The target was a PARP-type domain-containing protein from Candidatus Rokubacteria bacterium.

Target sequence, possibly a single domain of the protein: MNTQEALRRLIRRKLSDGRLPSDRIPTVWGTPSDGEKCDACDSILAKDQLLMEGTSLAGGRPVQFHVTCFQIWDEERRVLDGEAHRSSS

Starting nanobody, numbered sequentially along the chain: QVQLQESGGGLVQAGGSLRLSCAASGNSFSSLLMGWYRQAPGKEREFVAGILNDYPFSADSVKGRFTISRDNAKNTVYLQMNSLKPEDTAVYYCAAEEPLTTEKYWGQGTQVTVSS

In silico complex, binder last:
């Protein structure tokens, strides 16, 4: 299993058990990192690496991601929503 | 390969507005992280705004003033800059990034000068 597959599986697991939100994040902010931890992969972002952050429609604490992790999270949460709706076709 | 060409820079008075355009050539425009960076004299290049899929986002220094958008039919990304301040003076660069590989492509830059 390569690194991207491992990351995608981790994100999918966190979606399933509620550690990451499954609802849309309506407003996203970008900022250079100063040592924040990515909520998807649990790794510390490098200084000045772009951090994407926001709060889902469900509310609660803001979540923070690498750009790549955000994209994978967004893909995986949409796949889960699509799977829930595909039963009629 | 992606090639980027910025346009729309110029001289504007403080409080004014300017709209930058970045035309992209190449495949897969809609899947790229498109963004704008700027570099003032003597400073490092800094992130201004980006758009990934349908998610625009911006740096704290410009939020509420700058809006990024894109038109996938025209392979073009826009930066609407309002309420401009002298500290916004910089060369503005369009950037495209492949999200999974993080390979990044740059335009040549367009100068924005905000006079007091």
């Amino acid at each position: 299993m390569n690194t991207q597959e491992a990351l995608r599986r981790l994100i999918r697991r966190k979606l399933s058990d509620g550690r990451l939100p499954s609802d849309r994040i309506p407003t996203v902010w970008g900022t250079p990192s100063d040592g924040e931890k990515c909520d998807a992969c649990d790794s510390i972002l490098a200084k000045d690496q772009l951090l994407m952050e926001g709060t889902s429609l469900a509310g609660g604490r803001p979540v923070q991601f690498h750009v790549t992790c955000f994209q994978i999270w967004d893909e995986e949460r949409r796949v889960l929503d699509g799977e829930a709706h595909r039963s009629s076709s | 390969q992606v090639q980027l060409q910025e346009s729309g820079g110029g001289l504007v008075q403080a409080g004014g507005s300017l709209r930058l355009s970045c035309a992209a050539s190449g495949n897969s425009f809609s899947s790229l992280l498109m963004g704008w960076y700027r570099q003032a004299p003597g400073k490092e290049r800094e992130f201004v705004a980006g758009i990934l899929n349908d998610y625009p986002f911006s740096a704290d220094s410009v939020k509420g003033r700058f809006t990024i958008s894109r038109d996938n039919a025209k392979n073009t990304v826009y930066l609407q800059m309002n309420s401009l301040k002298p500290e916004d003076t910089a060369v503005y660069y369009c950037a495209a990034e492949e999200p999974l590989t993080t390979e990044k492509y740059w335009g040549q830059g367009t100068q924005v000068t905000v006079s007091s």

No experiment stands behind the structures and outcomes described here; all of them are predictions.

## Trial 1: position 102

The first change was T to V at position 102, in the nanobody's CDR3 loop, where the threonine only grazed the target's T68. It was evaluated for its effect on predicted binding, and the call was neutral. The starting design remained the reference, the design each new variant had to beat.

V102 made no lasting contact with the target, although the nanobody's Y55 picked up a contact with the target's R24. Valine is about the size of threonine, with a methyl in place of the hydroxyl, so the hydroxyl was probably contributing little.

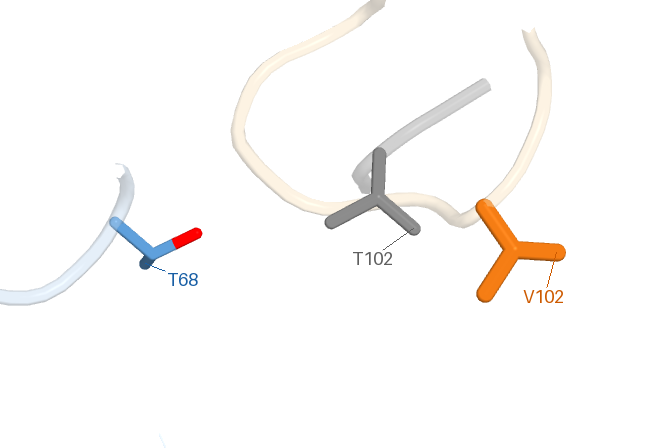
T to V at position 102 beside the target's T68, with the old side chain in gray, the new one in orange and target residues in blue. Dashes in these pictures mark polar contacts in a single prediction; the discussion ignores those that don't recur across predictions.

## Trial 2: position 52

Consider L to F at position 52, in CDR2, where the leucine rested against the target's Q71. This change greatly improved predicted binding, and the variant became the reference.

F52 lay against V67, T68 and Q71, all in a target helix, and the nanobody's pose shifted. Its framework residue F47 gained a contact with the target's P32, while its Y55 lost a hydrogen bond to the target's R77 and its P99 came away from Q71. A broad, flat ring likely covered this stretch of helix better than leucine could.

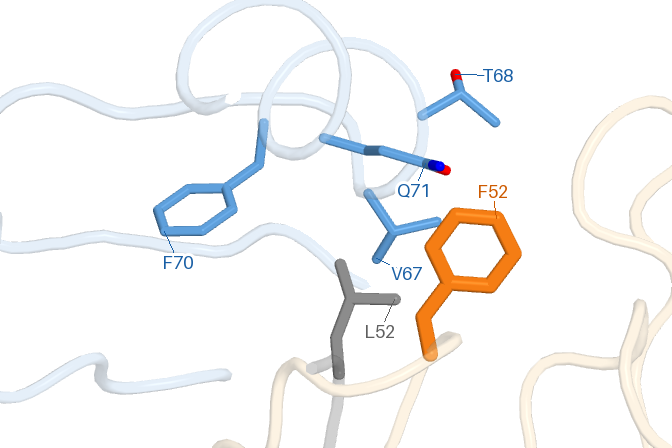
L to F at position 52, with the target's V67, T68, F70 and Q71.

## Trial 3: position 56

Next came P to S at position 56, a CDR2 proline that only brushed the target's V28. In silico, the variant's affinity declined relative to the reference, and the proline stayed.

S56 had no steady contact with the target, and losing so faint a touch hardly explains the result. Proline restricts the backbone, so it may have been holding the loop in shape for its neighbors, Y55 and F57.

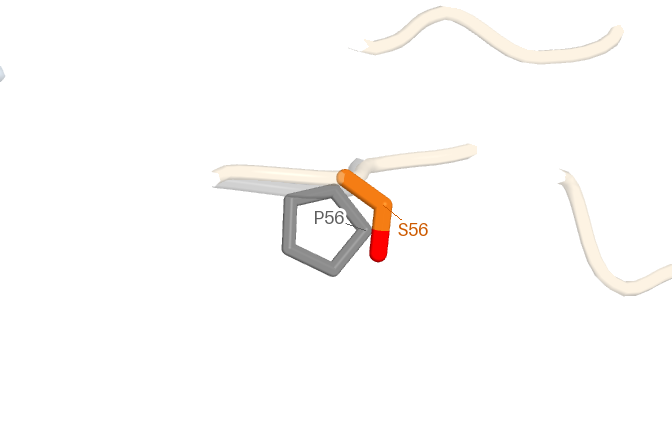
P to S at position 56, with no target residue near enough to be drawn.

## Trial 4: positions 98 and 100

This trial combined E to D at position 98 with L to Y at position 100, both in CDR3. E98 had no steady contact with the target, and L100 just reached the target's T68. As a result of the pair, predicted affinity was gained, and both changes went into the new reference.

D98 still made no lasting contact, while Y100 settled against T68. A tyrosine ring offers more surface to lay on a helix, which is a plausible explanation. However, shortening the acidic side chain could have affected the loop too, and neither change was tried alone, so the credit belonged to the pair.

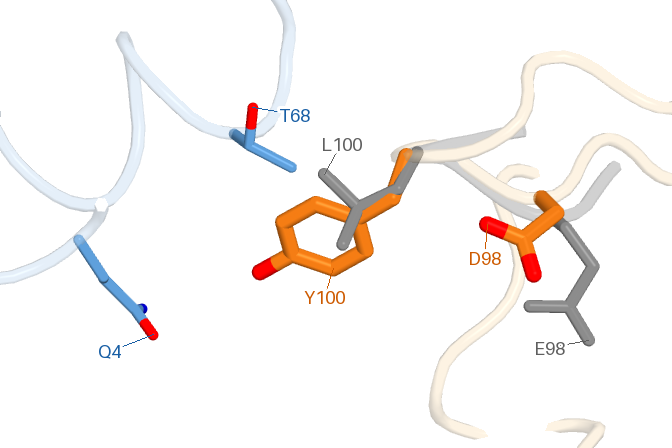
E to D at position 98 and L to Y at position 100, with the target's Q4 and T68.

## Trial 5: position 102

In the updated reference, the nanobody's T102 sat against the target's Q49. T to A at position 102 was assessed for its effect on modelled binding, and the verdict was favorable. The alanine was carried forward.

A102 kept the contact with Q49, and the gains appeared around it. The nanobody's E97 now leaned on Q49 and hydrogen bonded to the backbone of the target's L50, while its K104 bonded to the backbone of the target's D48. Trimming a branched side chain probably let CDR3 settle closer to this strand. That would also fit the earlier result with valine, which is as bulky as threonine.

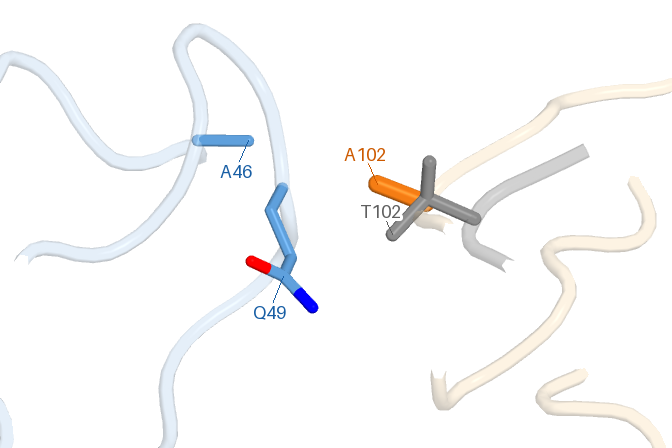
T to A at position 102, with the target's A46 and Q49.

## Trial 6: position 33

Take L to E at position 33, in CDR1, where the leucine nestled against the target's L50 and V67. This change sharply worsened predicted binding and was dropped.

The variant could not be placed on the target with confidence, so there were no new contacts to read. Most likely the trouble was putting a charge against hydrophobic side chains, where a carboxylate would give up its water and find no partner in return.

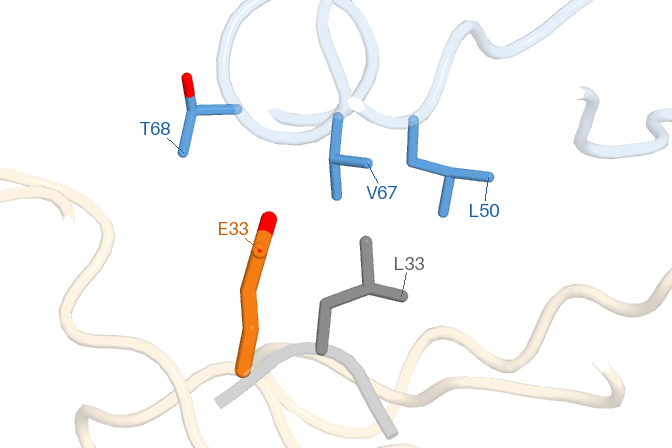
L to E at position 33, with the target's L50, V67 and T68.

## Trial 7: position 58

S to G at position 58 removed the side chain of a CDR2 residue whose backbone hydrogen bonded to the backbone of the target's G30. The variant's computed affinity was on par with the reference, which kept its serine.

G58 made the same bond. An interaction between two backbones needs no side chain atoms, which probably explains why the serine was dispensable.

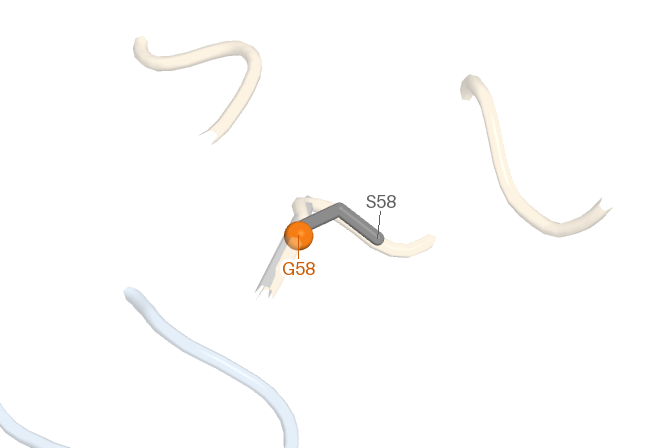
S to G at position 58, with no target residue close enough to appear.

## Trial 8: position 52

The nanobody's F52 lay across the target's V67, T68 and Q71, and this trial made the change F to S at position 52. As a result, a great deal of predicted affinity was lost, and the reference stood.

S52 hydrogen bonded to Q71 but no longer packed against the helix. Its CDR2 neighbors suffered as well: N53 lost its hydrogen bond to Q71, and Y55 lost both its contact with Q71 and its bond to the target's D74. A small polar group apparently could not replace the ring's surface or its support for the surrounding loop.

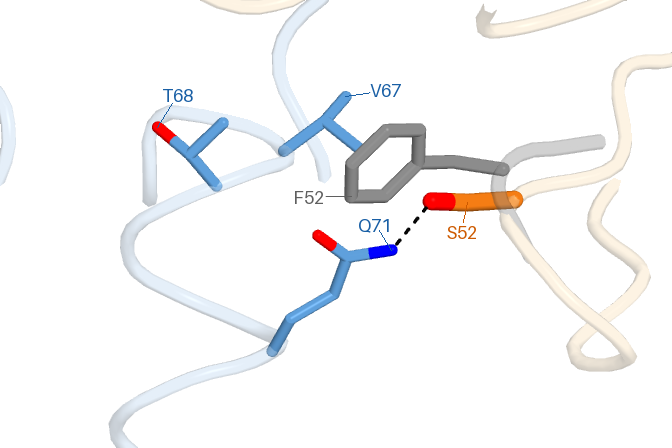
F to S at position 52, with the target's V67, T68 and Q71.

## Trial 9: position 97

In CDR3, E97 rested on the target's Q49 and hydrogen bonded to the backbone of its L50. E to N at position 97 was evaluated for its effect on predicted binding, and the call was strongly unfavorable. The glutamate stayed.

No reliable pose emerged for this variant. Asparagine is shorter than glutamate and uncharged, so it may have failed to reach the target backbone or made a poorer partner for it. This trial could not separate length from charge.

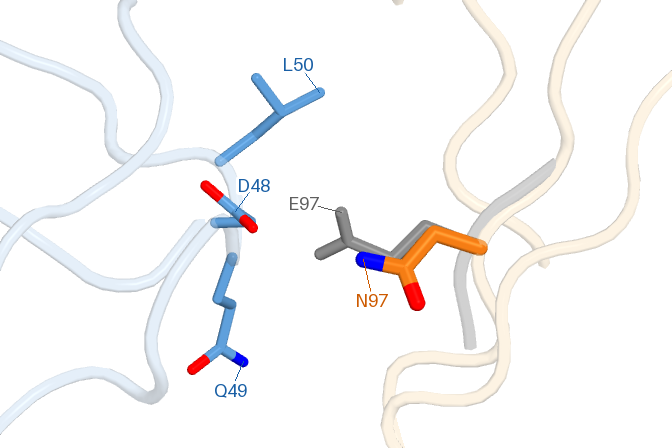
E to N at position 97, laid onto the reference's pose, with the target's D48, Q49 and L50.

## Trial 10: position 102

Consider A to G at position 102, which removed the methyl group that sat against the target's Q49. This left predicted binding about where it was, and the alanine was retained.

G102 had only a glancing contact with Q49. That suggested alanine's advantage over threonine came mostly from leaving room, with its own contact adding little.

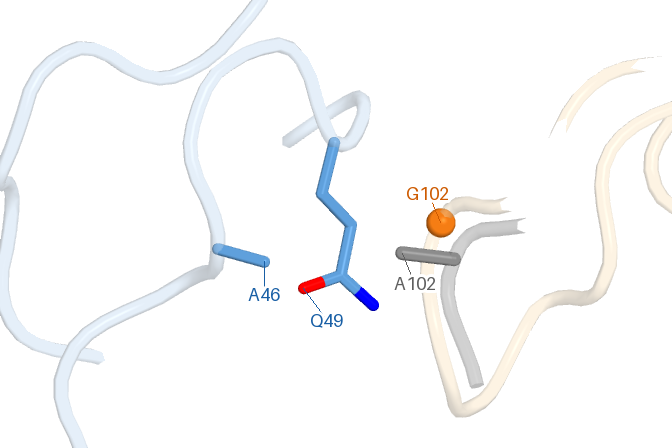
A to G at position 102, with the target's A46 and Q49.

## Trial 11: position 57

The next change was F to M at position 57. This CDR2 phenylalanine spread over the target's V28, W29, G30, L50, M52 and V67. In silico, the variant's affinity roughly matched that of the reference, so the change was not adopted.

M57 held on to G30, L50, M52 and V67 but gave up V28 and W29. A flexible hydrophobic chain seemed able to fill the main part of this patch as well as a ring did.

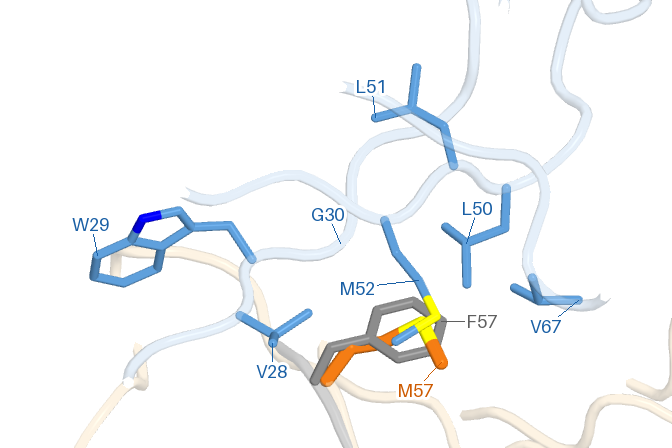
F to M at position 57, with the target's V28, W29, G30, L50, L51, M52 and V67.

## Trial 12: position 53

N to H at position 53 replaced a CDR2 asparagine that hydrogen bonded to the target's Q71. With this change, predicted affinity was neither gained nor lost to any real degree, and the reference stayed the same.

H53 packed against Q71 in place of bonding to it. Either the new contact made up for the bond, or the bond had been worth little to begin with.

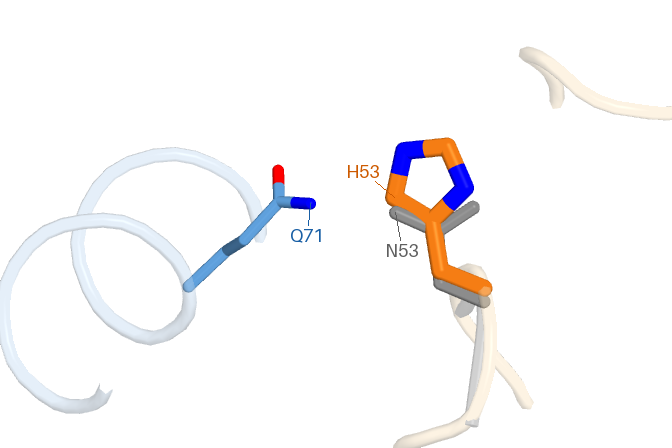
N to H at position 53, with the target's Q71.

## Trial 13: position 52

F to L at position 52 put the original residue back in place of the ring that covered the target's V67, T68 and Q71, this time alongside the altered CDR3. Its effect on modelled binding was judged highly unfavorable, and F52 was kept.

L52 touched the target's M52 and Q71. Some contacts resembling those of the starting design returned: the nanobody's Y55 bonded to R77, the backbone of its P99 bonded to T68, and its Y100 met Q4. Meanwhile its L33 lost the target's L50, F47 lost P32, and Y55 lost Q71. Hydrophobicity alone was evidently not enough, and the ring appeared to set how the whole nanobody sat.

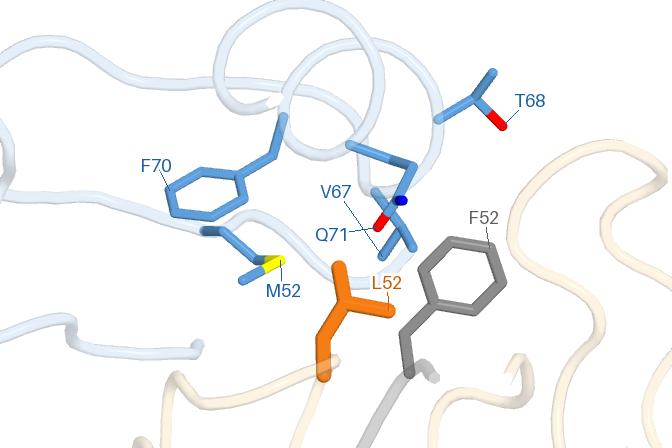
F to L at position 52, with the target's M52, V67, T68, F70 and Q71.

## Trial 14: position 58

Take S to R at position 58, which put a long, charged side chain on the residue whose backbone paired with the target's G30. Predicted binding was essentially unmoved, and the serine remained.

R58 preserved the backbone hydrogen bond and added no other contact. With glycine, serine and arginine faring alike, the side chain here probably had little part in the interface.

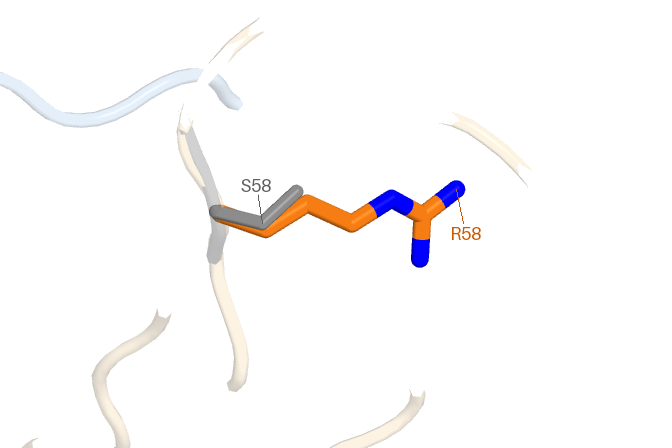
S to R at position 58, with no target residue within drawing range.

## Trial 15: position 102

A to F at position 102 placed an aromatic ring where the alanine met the target's Q49. The variant's computed affinity fell below that of the reference, and the change was set aside.

F102 still touched Q49, but the nanobody's E97 lost its hold on Q49 and the L50 backbone, and its K104 lost the bond to the D48 backbone. These were the very interactions that had arrived with alanine. The ring likely acted as a wedge between CDR3 and the target.

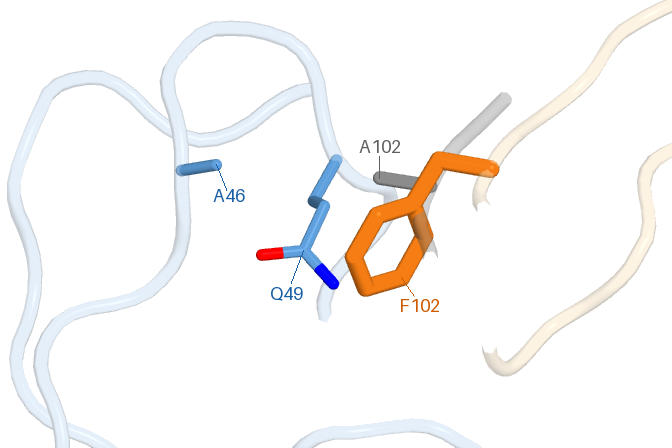
A to F at position 102, with the target's A46 and Q49.

## Trial 16: position 52

F to H at position 52 offered the target's V67, T68 and Q71 a smaller, more polar ring than the one they had been touching. As a result, much predicted affinity was lost, and the reference was unchanged.

H52 contacted V67 and Q71 and bonded to Q71 through its backbone, but it missed T68. The nanobody's Y55 also stopped packing on the target's D74, and its F57 came away from V28 and W29. Taken with leucine and serine, this suggested that the site needed a ring that was both broad and nonpolar.

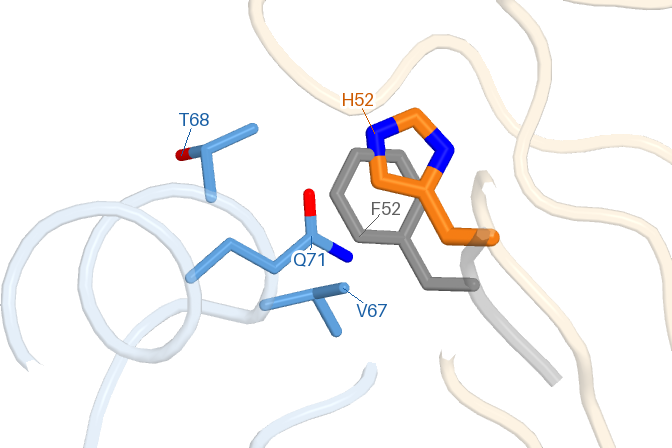
F to H at position 52, with the target's V67, T68 and Q71.

## Trial 17: position 53

N to S at position 53 shortened the side chain that hydrogen bonded to the target's Q71. It was evaluated for its effect on predicted binding, and the call was neutral, so the asparagine stayed.

S53 also bonded to Q71. Since asparagine, histidine and serine all performed similarly, this position seemed relaxed about how it met the glutamine.

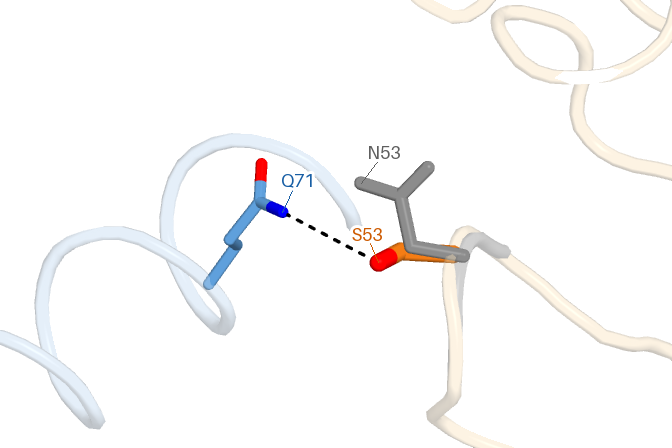
N to S at position 53, with the target's Q71.

## The best design and what the target wants

The best design was the reference established in trial 5. It carried L to F at position 52, E to D at position 98, L to Y at position 100 and T to A at position 102. It was predicted to bind far better than the start, with a confidently modelled interface.

Its sequence: QVQLQESGGGLVQAGGSLRLSCAASGNSFSSLLMGWYRQAPGKEREFVAGIFNDYPFSADSVKGRFTISRDNAKNTVYLQMNSLKPEDTAVYYCAAEDPYTAEKYWGQGTQVTVSS

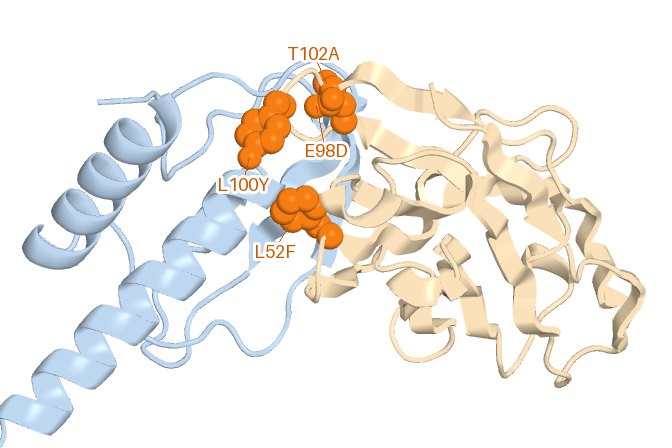
The whole final complex, with the target in pale blue, the nanobody in pale orange and the side chains that differ from the start as orange spheres.

The predictions favored a hydrophobic center, with the nanobody's F52 across the target's V67, T68 and Q71, and its L33 against L50 and V67. Beside them, either phenylalanine or methionine suited position 57. The nanobody's Y37, F47 and Y55 also contacted the target in the final model, but they were never varied.

In CDR3, the predictions favored glutamate at position 97, reaching the target's L50 backbone, and alanine or glycine at position 102, apparently leaving room for E97 and K104 to meet the target. Y100 against the target's T68 was favored together with D98. In CDR2, position 53 accepted each polar residue tried, and position 58 kept its backbone bond to the target's G30 with a small side chain, a large one or none.

The things to avoid, by these predictions, were a smaller or more polar residue at position 52, a negative charge at 33, asparagine at 97, bulk at 102, and trading the proline at 56 for serine.